The target is a DUF3168 domain-containing protein, with the sequence: MIDFLALAERMEEKGCGKCAKDIFVDTLPSDSSTGTVLRSSISGDKIDYELPGFMKATFRLIVRAANHAVGQEMLQKATDSLYIEQPTVVGNMNVRICRPITSPMVFPLSNGNLREFSVNMRIIYDEISSEEENNSISTTKIKRRKNGK

The starting binder is an antibody Fv, with these heavy and light variable domains: VH: DVQLQESGPSLVKPSQTLSLTCSVTGDSVADHLWSWIRKFPGNRLEYMGYVYDEGFIYYNPSLKSRISITRDTSKNQYYLDLNSVTTEDTATYYCANDGLEYWGQGTLVTVSA VL: DIVLTQSPATLSVTPGNSVSLSCRASQSVDTQLHWYQQKSHESPRLLIKAASTLASGIPSRFSGSGSGTDFTLSINSVETEDFGMYFCQQSNKLPLTFGGGTKLEIK

Folding the sequences together gives this model.
């Protein structure tokens, strides 16, 4: 499963704003809010038979903004912050690829002058195993998120 | 791949409610906004409205509150209801995703006595 | 509502020649202008998004240009499968609106 909180933290580290203030998972705080949202796709994580042991998934990167130029810039920054083409650890994921697979789409919302700027992202990753409790190797190297906890 | 398919009656009598279903596969109705469009005889296209997350709903003012667009995320479907139809509502009805990139096949609805 | 006026209404062309289709908006739509092809008994097919970006799977003989109020769809070396209706559509303001269409037919 995609570790969206870790992706949001990476966006913060790369200057896309602050988690829980400018960067959100799934939803914004209100229908008049601006910001950047990472949203899961229900099409789901797929096992890639060409790459056994890896998850191949899609997620949406969405910017809500009132100004067209600001929204485009925010989406570009967010996209760039999550662009990965070399193996990179992000939270509980070993990410091999993360990149846009669509050109940006802009849609006017019914709430005033807000617009949504969005792109679909492809991510290919394997999950970092939970530590075996009987295994001493877990004592020093693994401070990653637990699977399922 | 996203696929959309319209279903519903092909013939509706004046003053009744036109009700259509859009069934979606390859994406979730809960994830983004979903649109209805119709094409009149003579090739005129009209955007009818959308349903979206967080209570965002849009209806074209030309439909003057006769329209309702709703969704059922458990069935992965969304719906069009158009009240008090007249022969002027005879058209091919399409469902489409938020970018209007993927469209259903369209369903012709004839409003006739 | 933003009115999109397409011209010409009908365009007759010999396969192999190039054509340009015009779409004029009643007010600025910035670059939020899209082009669709629709053949008889088919759904609209997205060709160009945001004035100039080629949609996935669309042949490179299609291209788009323009911003603001004046937009052009160009088809270089028209092929027999290109005949049909072409619509522009704007997404800058609600309601989304469509042009009246240009019919591309064999001469």
């Amino acid at each position: 499963m995609i570790d969206f909180l870790a992706l949001a933290e990476r966006m913060e580290e790369k200057g896309c704003g602050k988690c829980a203030k400018d960067i959100f998972v799934d939803t914004l705080p209100s229908d008049s809010s601006t910001g950047t949202v990472l949203r899961s796709s229900i099409s789901g994580d797929k096992i890639d038979y060409e790459l056994p042991g890896f998850m191949k998934a899609t997620f949406r990167l969405i910017v809500r903004a009132a100004n067209h130029a600001v929204g485009q810039e925010m989406l570009q920054k967010a996209t760039d912050s999550l662009y990965i083409e070399q193996p990179t650890v992000v939270g509980n994921m070993n990410v091999r690829i993360c990149r846009p697979i669509t050109s940006p789409m802009v849609f006017p919302l019914s709430n005033g002058n807000l617009r949504e700027f969005s792109v679909n992202m492809r991510i290919i990753y394997d999950e970092i195993s939970s530590e075996e409790e009987n295994n001493s190797i877990s004592t020093t190297k693994i401070k990653r998120r637990k699977n399922g906890k | 791949d996203v696929q959309l398919q319209e279903s519903g009656p092909s013939l509706v009598k004046p003053s009744q409610t036109l009700s259509l279903t859009c069934s979606v596969t390859g994406d979730s109705v809960a994830d983004h906004l979903w649109s209805w469009i119709r094409k009149f005889p003579g090739n005129r296209l009209e955007y009818m409205g959308y349903v979206y997350d967080e209570g965002f709903i849009y209806y074209n003012p030309s439909l003057k509150s006769r329209i309702s667009i709703t969704r059922d995320t458990s069935k992965n479907q969304y719906y069009l209801d158009l009240n008090s139809v007249t022969t002027e509502d005879t058209a091919t009805y399409y469902c489409a995703n938020d970018g209007l990139e993927y469209w259903g096949q369209g369903t012709l609805v004839t409003v006739s006595a | 509502d933003i009115v999109l006026t397409q011209s010409p209404a009908t365009l007759s062309v010999t396969p192999g020649n190039s054509v340009s289709l015009s779409c004029r908006a009643s007010q600025s739509v910035d670059t939020q202008l899209h082009w669709y092809q629709q053949k008889s008994h088919e759904s609209p097919r997205l060709l160009i998004k945001a004035a100039s970006t080629l949609a996935s799977g669309i042949p490179s003989r299609f291209s788009g240009s323009g911003s603001g109020t004046d937009f052009t769809l160009s088809i270089n070396s028209v092929e027999t499968e290109d005949f049909g209706m072409y619509f522009c559509q704007q997404s800058n303001k609600l309601p989304l609106t469509f042009g009246g269409g240009t019919k591309l037919e064999i001469k």

Residues are numbered sequentially along each chain, not by an antibody scheme, and binder residues are labelled heavy or light. All structures and changes in binding described here are predictions, not measurements.

The site centres on a target strand bearing Met105, Val106, Phe107 and Pro108, which runs into a loop at Leu109 and Ser110. Other strands supply the charged Arg39, Arg60, Arg115 and Glu116, a helix contributes His68, and a loop presents Ser41 and Ile42. Each round mutates the best design so far, called the parent, and is judged against it.

Round 1 tries heavy L33Q/Y50H. Were the binder to take on this pair, the predicted result would be a large loss of binding. In the parent, heavy Leu33 in CDR-H1 and heavy Tyr50 in CDR-H2 both lie against target Phe107, and the tyrosine also hydrogen-bonds to target Ser110. The variant cannot be placed reliably, so its contacts are unknown. More polar side chains may cover the phenyl ring poorly, but neither mutation is tested alone.

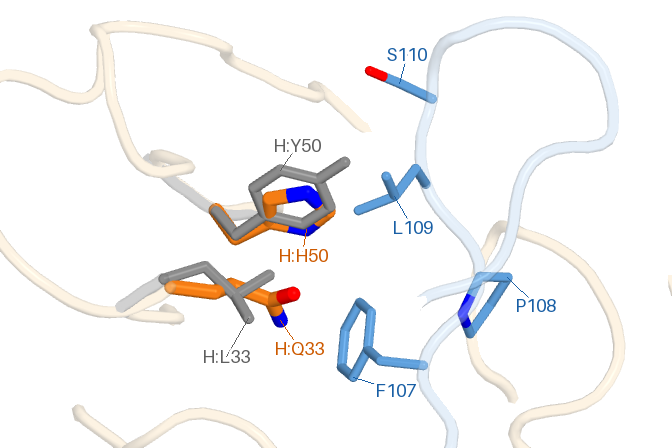
Heavy L33Q/Y50H laid onto the parent's pose near target Phe107, Pro108, Leu109 and Ser110, with old side chains gray, new ones orange and target residues blue. Dashes in these pictures mark polar contacts in a single prediction; some don't hold up in repeat predictions, and the text doesn't count them.

Round 2 pairs heavy D98N with light K49L, and predicted affinity worsens sharply. Heavy Asp98 in CDR-H3 rests on target Met105, while light Lys49, a framework residue, hydrogen-bonds to the side chain and backbone of target Ser103. Asparagine removes a charge, and leucine has no side-chain donor. Either could matter, but again there is no trustworthy pose to inspect.

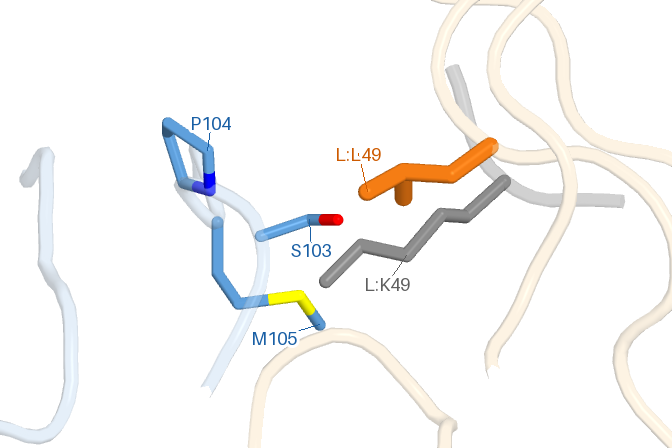
Light K49L beside target Ser103, Pro104 and Met105.

In round 3, heavy L33R with light Q32E improves predicted affinity. Heavy Arg33 keeps the leucine's contact with target Phe107 and adds a salt bridge to target Glu116. Arginine plausibly suits this spot because its long stem can pack while its tip pairs with an acid. Light Glu32 in CDR-L1 touches target His68 and Val106, as the glutamine did. The pose shifts, bringing heavy Asp31 onto target Ser41 and breaking the bonds from heavy Tyr50 to target Ser110. Both mutations enter the parent.

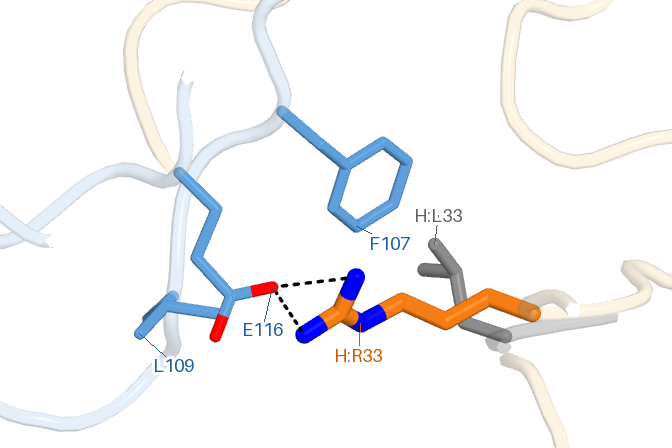
Heavy L33R with target Phe107, Leu109 and Glu116.

Round 4 turns to CDR-L3 with light S91A/L94I, which the model expects to lower affinity greatly. Light Ser91 only grazes target Pro108, whereas light Leu94 packs against Pro108 and Leu109. Isoleucine branches closer to the backbone and may fit that surface less well, though with two mutations and no dependable pose this remains a conjecture.

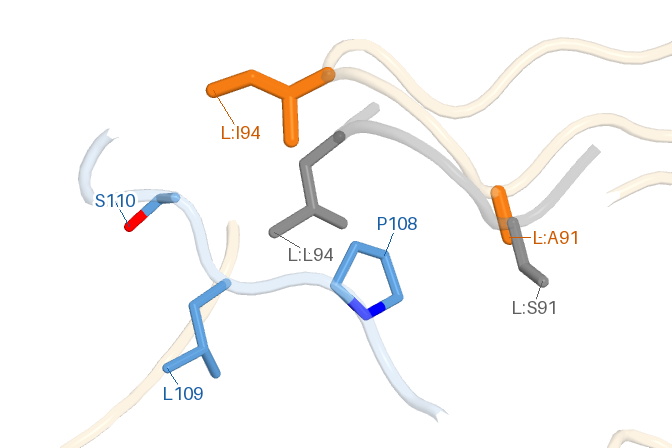
Light S91A/L94I laid onto the parent's pose near target Pro108, Leu109 and Ser110.

The mutation in round 5, light N92D, is classed as affinity-enhancing in the prediction. Light Asn92 in CDR-L3 hydrogen-bonds to target Arg115. Aspartate, nearly identical in shape, forms a salt bridge with that arginine, bonds to it through the backbone and also hydrogen-bonds to target His68. Since nothing else is mutated, the gain belongs to this position and most likely reflects the complementary charge. Light Asp92 is carried forward.

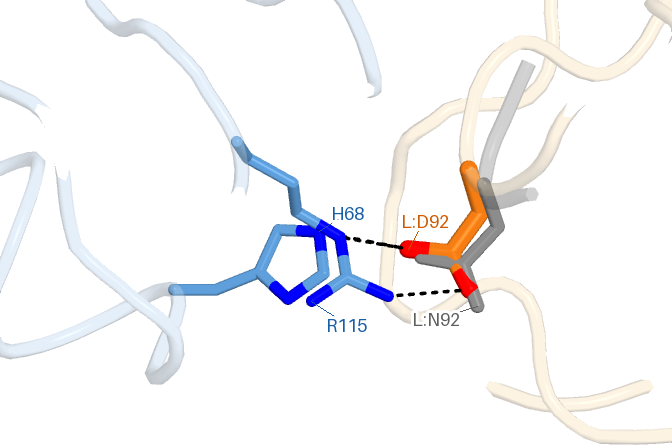
Light N92D with target His68 and Arg115.

In round 6, heavy R33Y/Y58F makes the binder far inferior to the parent in predicted binding. Heavy Tyr33 packs on target Phe107, Leu109 and Glu116, but offers Glu116 a neutral hydrogen bond in place of the salt bridge. Heavy Phe58 in CDR-H2 settles against target Ser110, which the tyrosine only brushed, and new hydrogen bonds to that serine appear. The added contacts apparently do not make up for the lost charge pair, although the mutation at heavy 58 may share the cost.

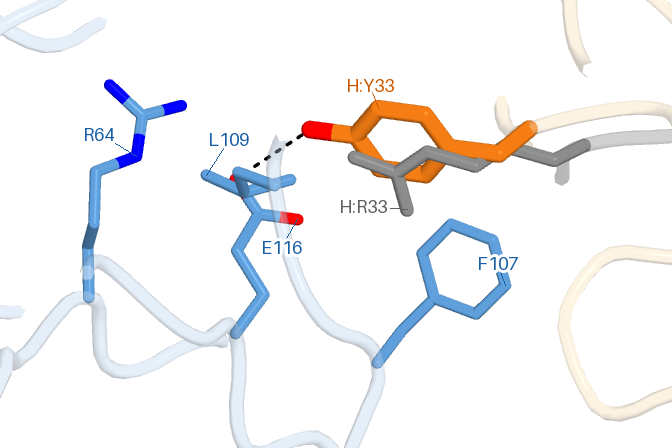
Heavy R33Y with target Arg64, Phe107, Leu109 and Glu116.

Round 7 combines heavy Y52F with light D30E. With both in place, the binder would be expected to lose affinity. Without its hydroxyl, heavy residue 52 in CDR-H2 merely packs on target Arg39 instead of hydrogen-bonding to it. Light Glu30 in CDR-L1 lies against target His68 just as the aspartate did. The missing bond is the visible difference, but that does not establish it as the cause.

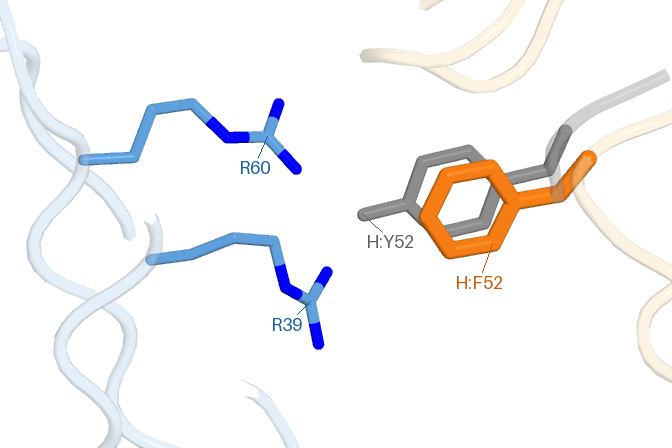
Heavy Y52F with target Arg39 and Arg60.

Round 8 introduces heavy Y52D/D98E, and predicted affinity improves. Heavy Asp52 makes no lasting contact with the target, so the bond to Arg39 is evidently dispensable here. Heavy Glu98 keeps the salt bridge to target Arg60 and the packing on Met105 that the aspartate has in this parent, and it also reaches Phe107. Its extra methylene is a plausible source of the gain, but the two mutations are not separated. Both are retained.

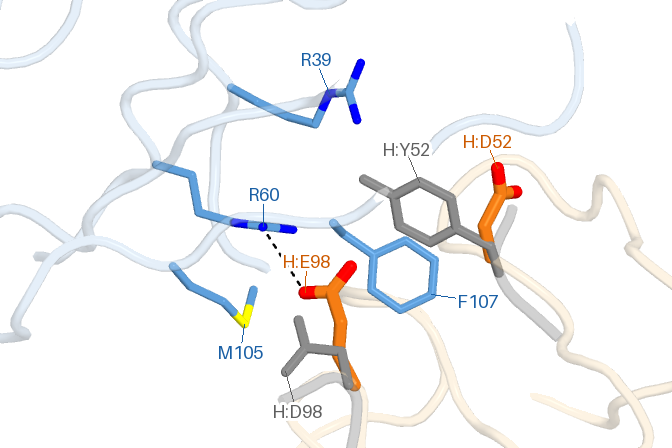
Heavy Y52D/D98E with target Arg39, Arg60, Met105 and Phe107.

In round 9, light L94V weakens predicted affinity severely. Light Leu94 now spans target Phe107, Pro108, Leu109 and Ser110. The shorter valine keeps Pro108 and Ser110 but loses the two large hydrophobic side chains, and heavy Arg33 ends up near the like-charged target Arg60. Together with round 4, this suggests that the position needs the reach and shape of leucine as well as its hydrophobicity.

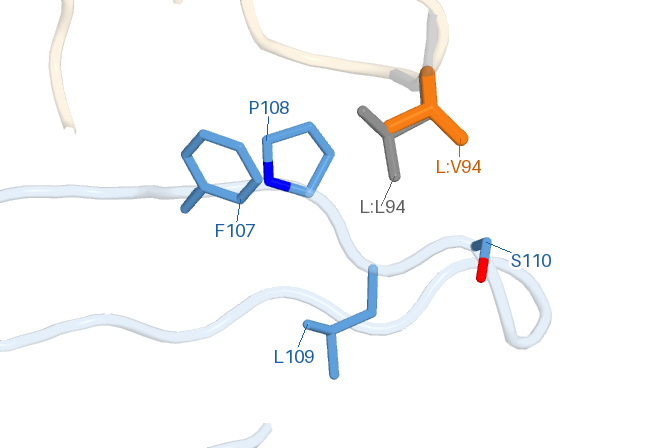
Light L94V with target Phe107, Pro108, Leu109 and Ser110.

Round 10 joins heavy D53S to light E32L/K93H/L94S, a set that, according to the model, lowers affinity greatly. Heavy Ser53 gives up a salt bridge to target Arg39. Light Leu32 keeps target Val106 but loses His68, and light Ser94 holds only Pro108 of the stretch that leucine covered. Light His93 takes a positive charge away from target Arg115, but any benefit is outweighed. The loss fits round 9 without being attributable to one mutation.

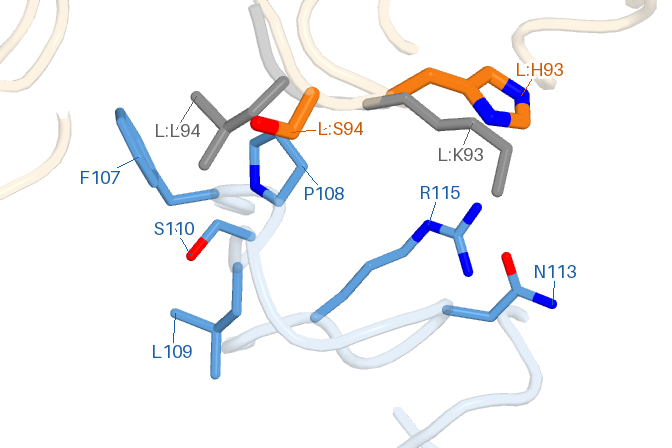
Light K93H/L94S with target Phe107, Pro108, Leu109, Ser110, Asn113 and Arg115.

The round 11 variant, light T31S/D92Y, is predicted to be affinity-reducing. Neither threonine nor serine at light 31 in CDR-L1 engages the target steadily. Light Tyr92 keeps the backbone hydrogen bond to target Arg115 but exchanges the salt bridge for packing, which is the likelier cause. Contacts with target His68, Ser103 and Met105 also lapse elsewhere.

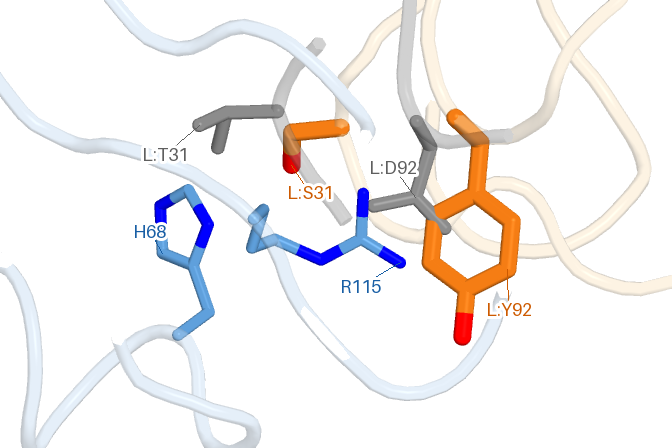
Light T31S/D92Y with target His68 and Arg115.

In round 12, light D92L leaves the binder well below the parent in modelled binding. Leucine rests against target Arg115 with neither the salt bridge nor the backbone hydrogen bond. Light Asp30 also slips off target His68, and heavy Glu98 off Met105. This single mutation supports the view that nonpolar contact with Arg115 is a poor substitute for an opposing charge.

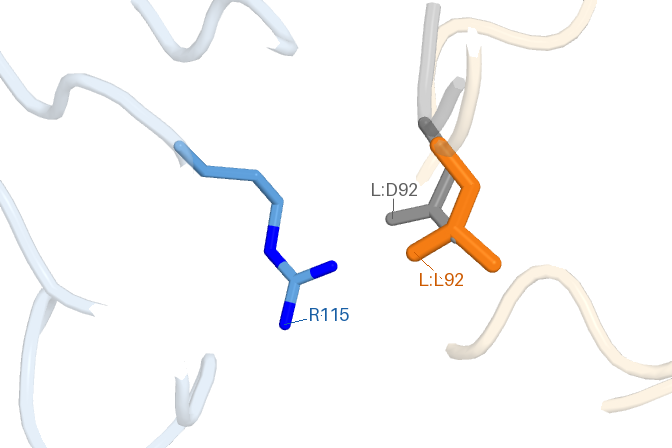
Light D92L with target Arg115.

Round 13 makes heavy H32N/D52Y/F56H and light D92E. Adopting them would give a predicted improvement in binding. Heavy Asn32 in CDR-H1 adds a hydrogen bond to target Arg60, where histidine only packed. The restored heavy Tyr52 bonds to and packs on target Arg39. Heavy His56 in CDR-H2 hydrogen-bonds to target Asp31, whereas the phenylalanine had no stable partner in the parent. Light Glu92 loses the backbone bond to target Arg115 but keeps the salt bridge and bonds to His68. The credit belongs to the set, which becomes the parent.

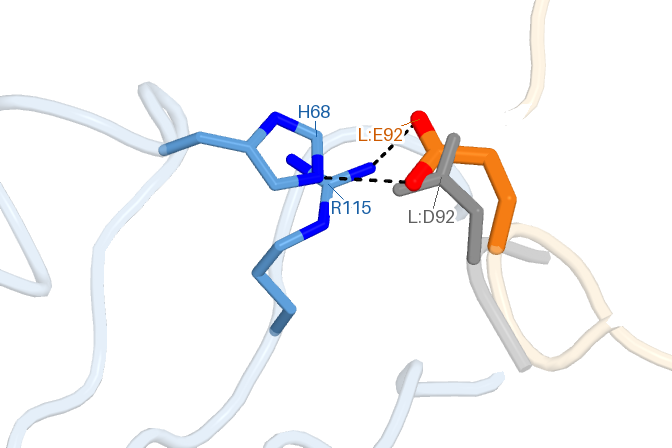
Light D92E with target His68 and Arg115.

Round 14 couples heavy R33S with light D30E, and computed affinity falls steeply. Heavy Ser33 still touches target Phe107 but has no charge to offer Glu116. The pose shifts, separating heavy Asp31 from target Ser41 and light Leu94 from Phe107, and a new hydrogen bond from heavy Tyr52 to Glu116 does not appear to compensate. Light Glu30 again leaves the contact with target His68 intact, though it appears in two losing pairs and cannot be assumed harmless.

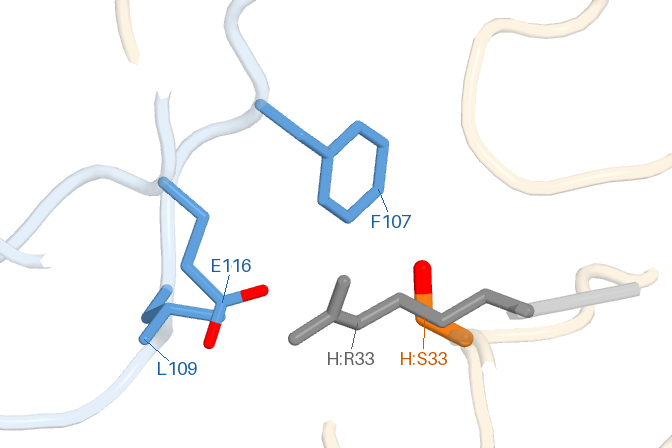
Heavy R33S with target Phe107, Leu109 and Glu116.

In round 15, light E32D/S91Y weakens predicted affinity. Light Asp32 trades packing on target Val106 for a hydrogen bond to His68 and a salt bridge to Arg115. Light Tyr91 packs on Val106, which the serine scarcely reached, while heavy Glu98 loses target Met105. On balance these contacts look favorable, and they do not explain the result.

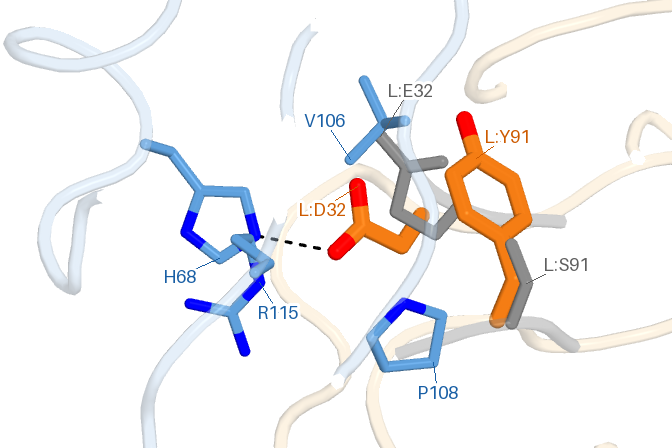
Light E32D/S91Y with target His68, Val106, Pro108 and Arg115.

Round 16 tests the reversion heavy R33L, which the model says lowers affinity. Leucine preserves the packing on target Phe107 but forfeits the salt bridge to Glu116. The pose shifts, and heavy Asp31 leaves target Ser41 and its bond to the Ile42 backbone for Arg39. This isolates the value of arginine over leucine, and the charge-pair explanation also fits the results with tyrosine and serine.

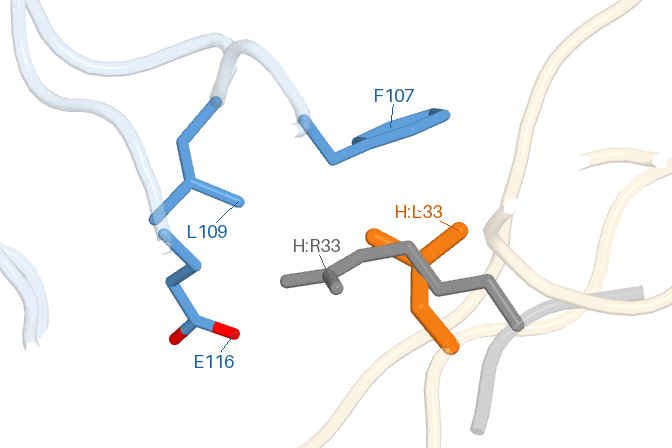
Heavy R33L with target Phe107, Leu109 and Glu116.

The best design overall is that of round 13. It differs from the start by heavy H32N/L33R/F56H/D98E and light Q32E/N92E, has a confidently modelled interface and is predicted to bind far better.

Its sequences are: VH: DVQLQESGPSLVKPSQTLSLTCSVTGDSVADNRWSWIRKFPGNRLEYMGYVYDEGHIYYNPSLKSRISITRDTSKNQYYLDLNSVTTEDTATYYCANEGLEYWGQGTLVTVSA VL: DIVLTQSPATLSVTPGNSVSLSCRASQSVDTELHWYQQKSHESPRLLIKAASTLASGIPSRFSGSGSGTDFTLSINSVETEDFGMYFCQQSEKLPLTFGGGTKLEIK

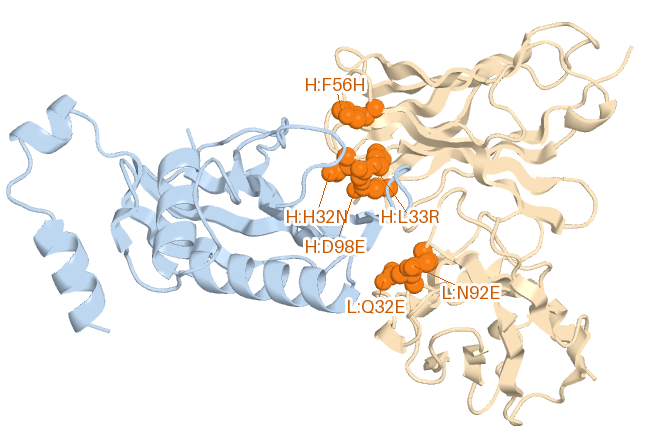
The whole final complex, with the target pale blue, the binder pale orange and the side chains that differ from the start as orange spheres.

For this target, the predictions favor close packing over the Met105 to Ser110 stretch, flanked by matched charges. The clearest preferences, each backed by a single mutation, are arginine at heavy 33 for target Phe107 and Glu116, an acid at light 92 for target Arg115, and leucine at light 94 across target Phe107 to Ser110. Glutamate at heavy 98, linking target Arg60 to the hydrophobic strand, is supported only in combination, as are light Glu32 on target Val106 and the hydrogen bonds from heavy Asn32, Tyr52 and His56 to target Arg60, Arg39 and Asp31. Heavy Tyr50 and light Lys49 are sensibly kept, although neither is varied alone. The predictions argue against neutral side chains at heavy 33 or light 92, against shorter or β-branched ones at light 94, and against assuming that more contacts mean tighter binding.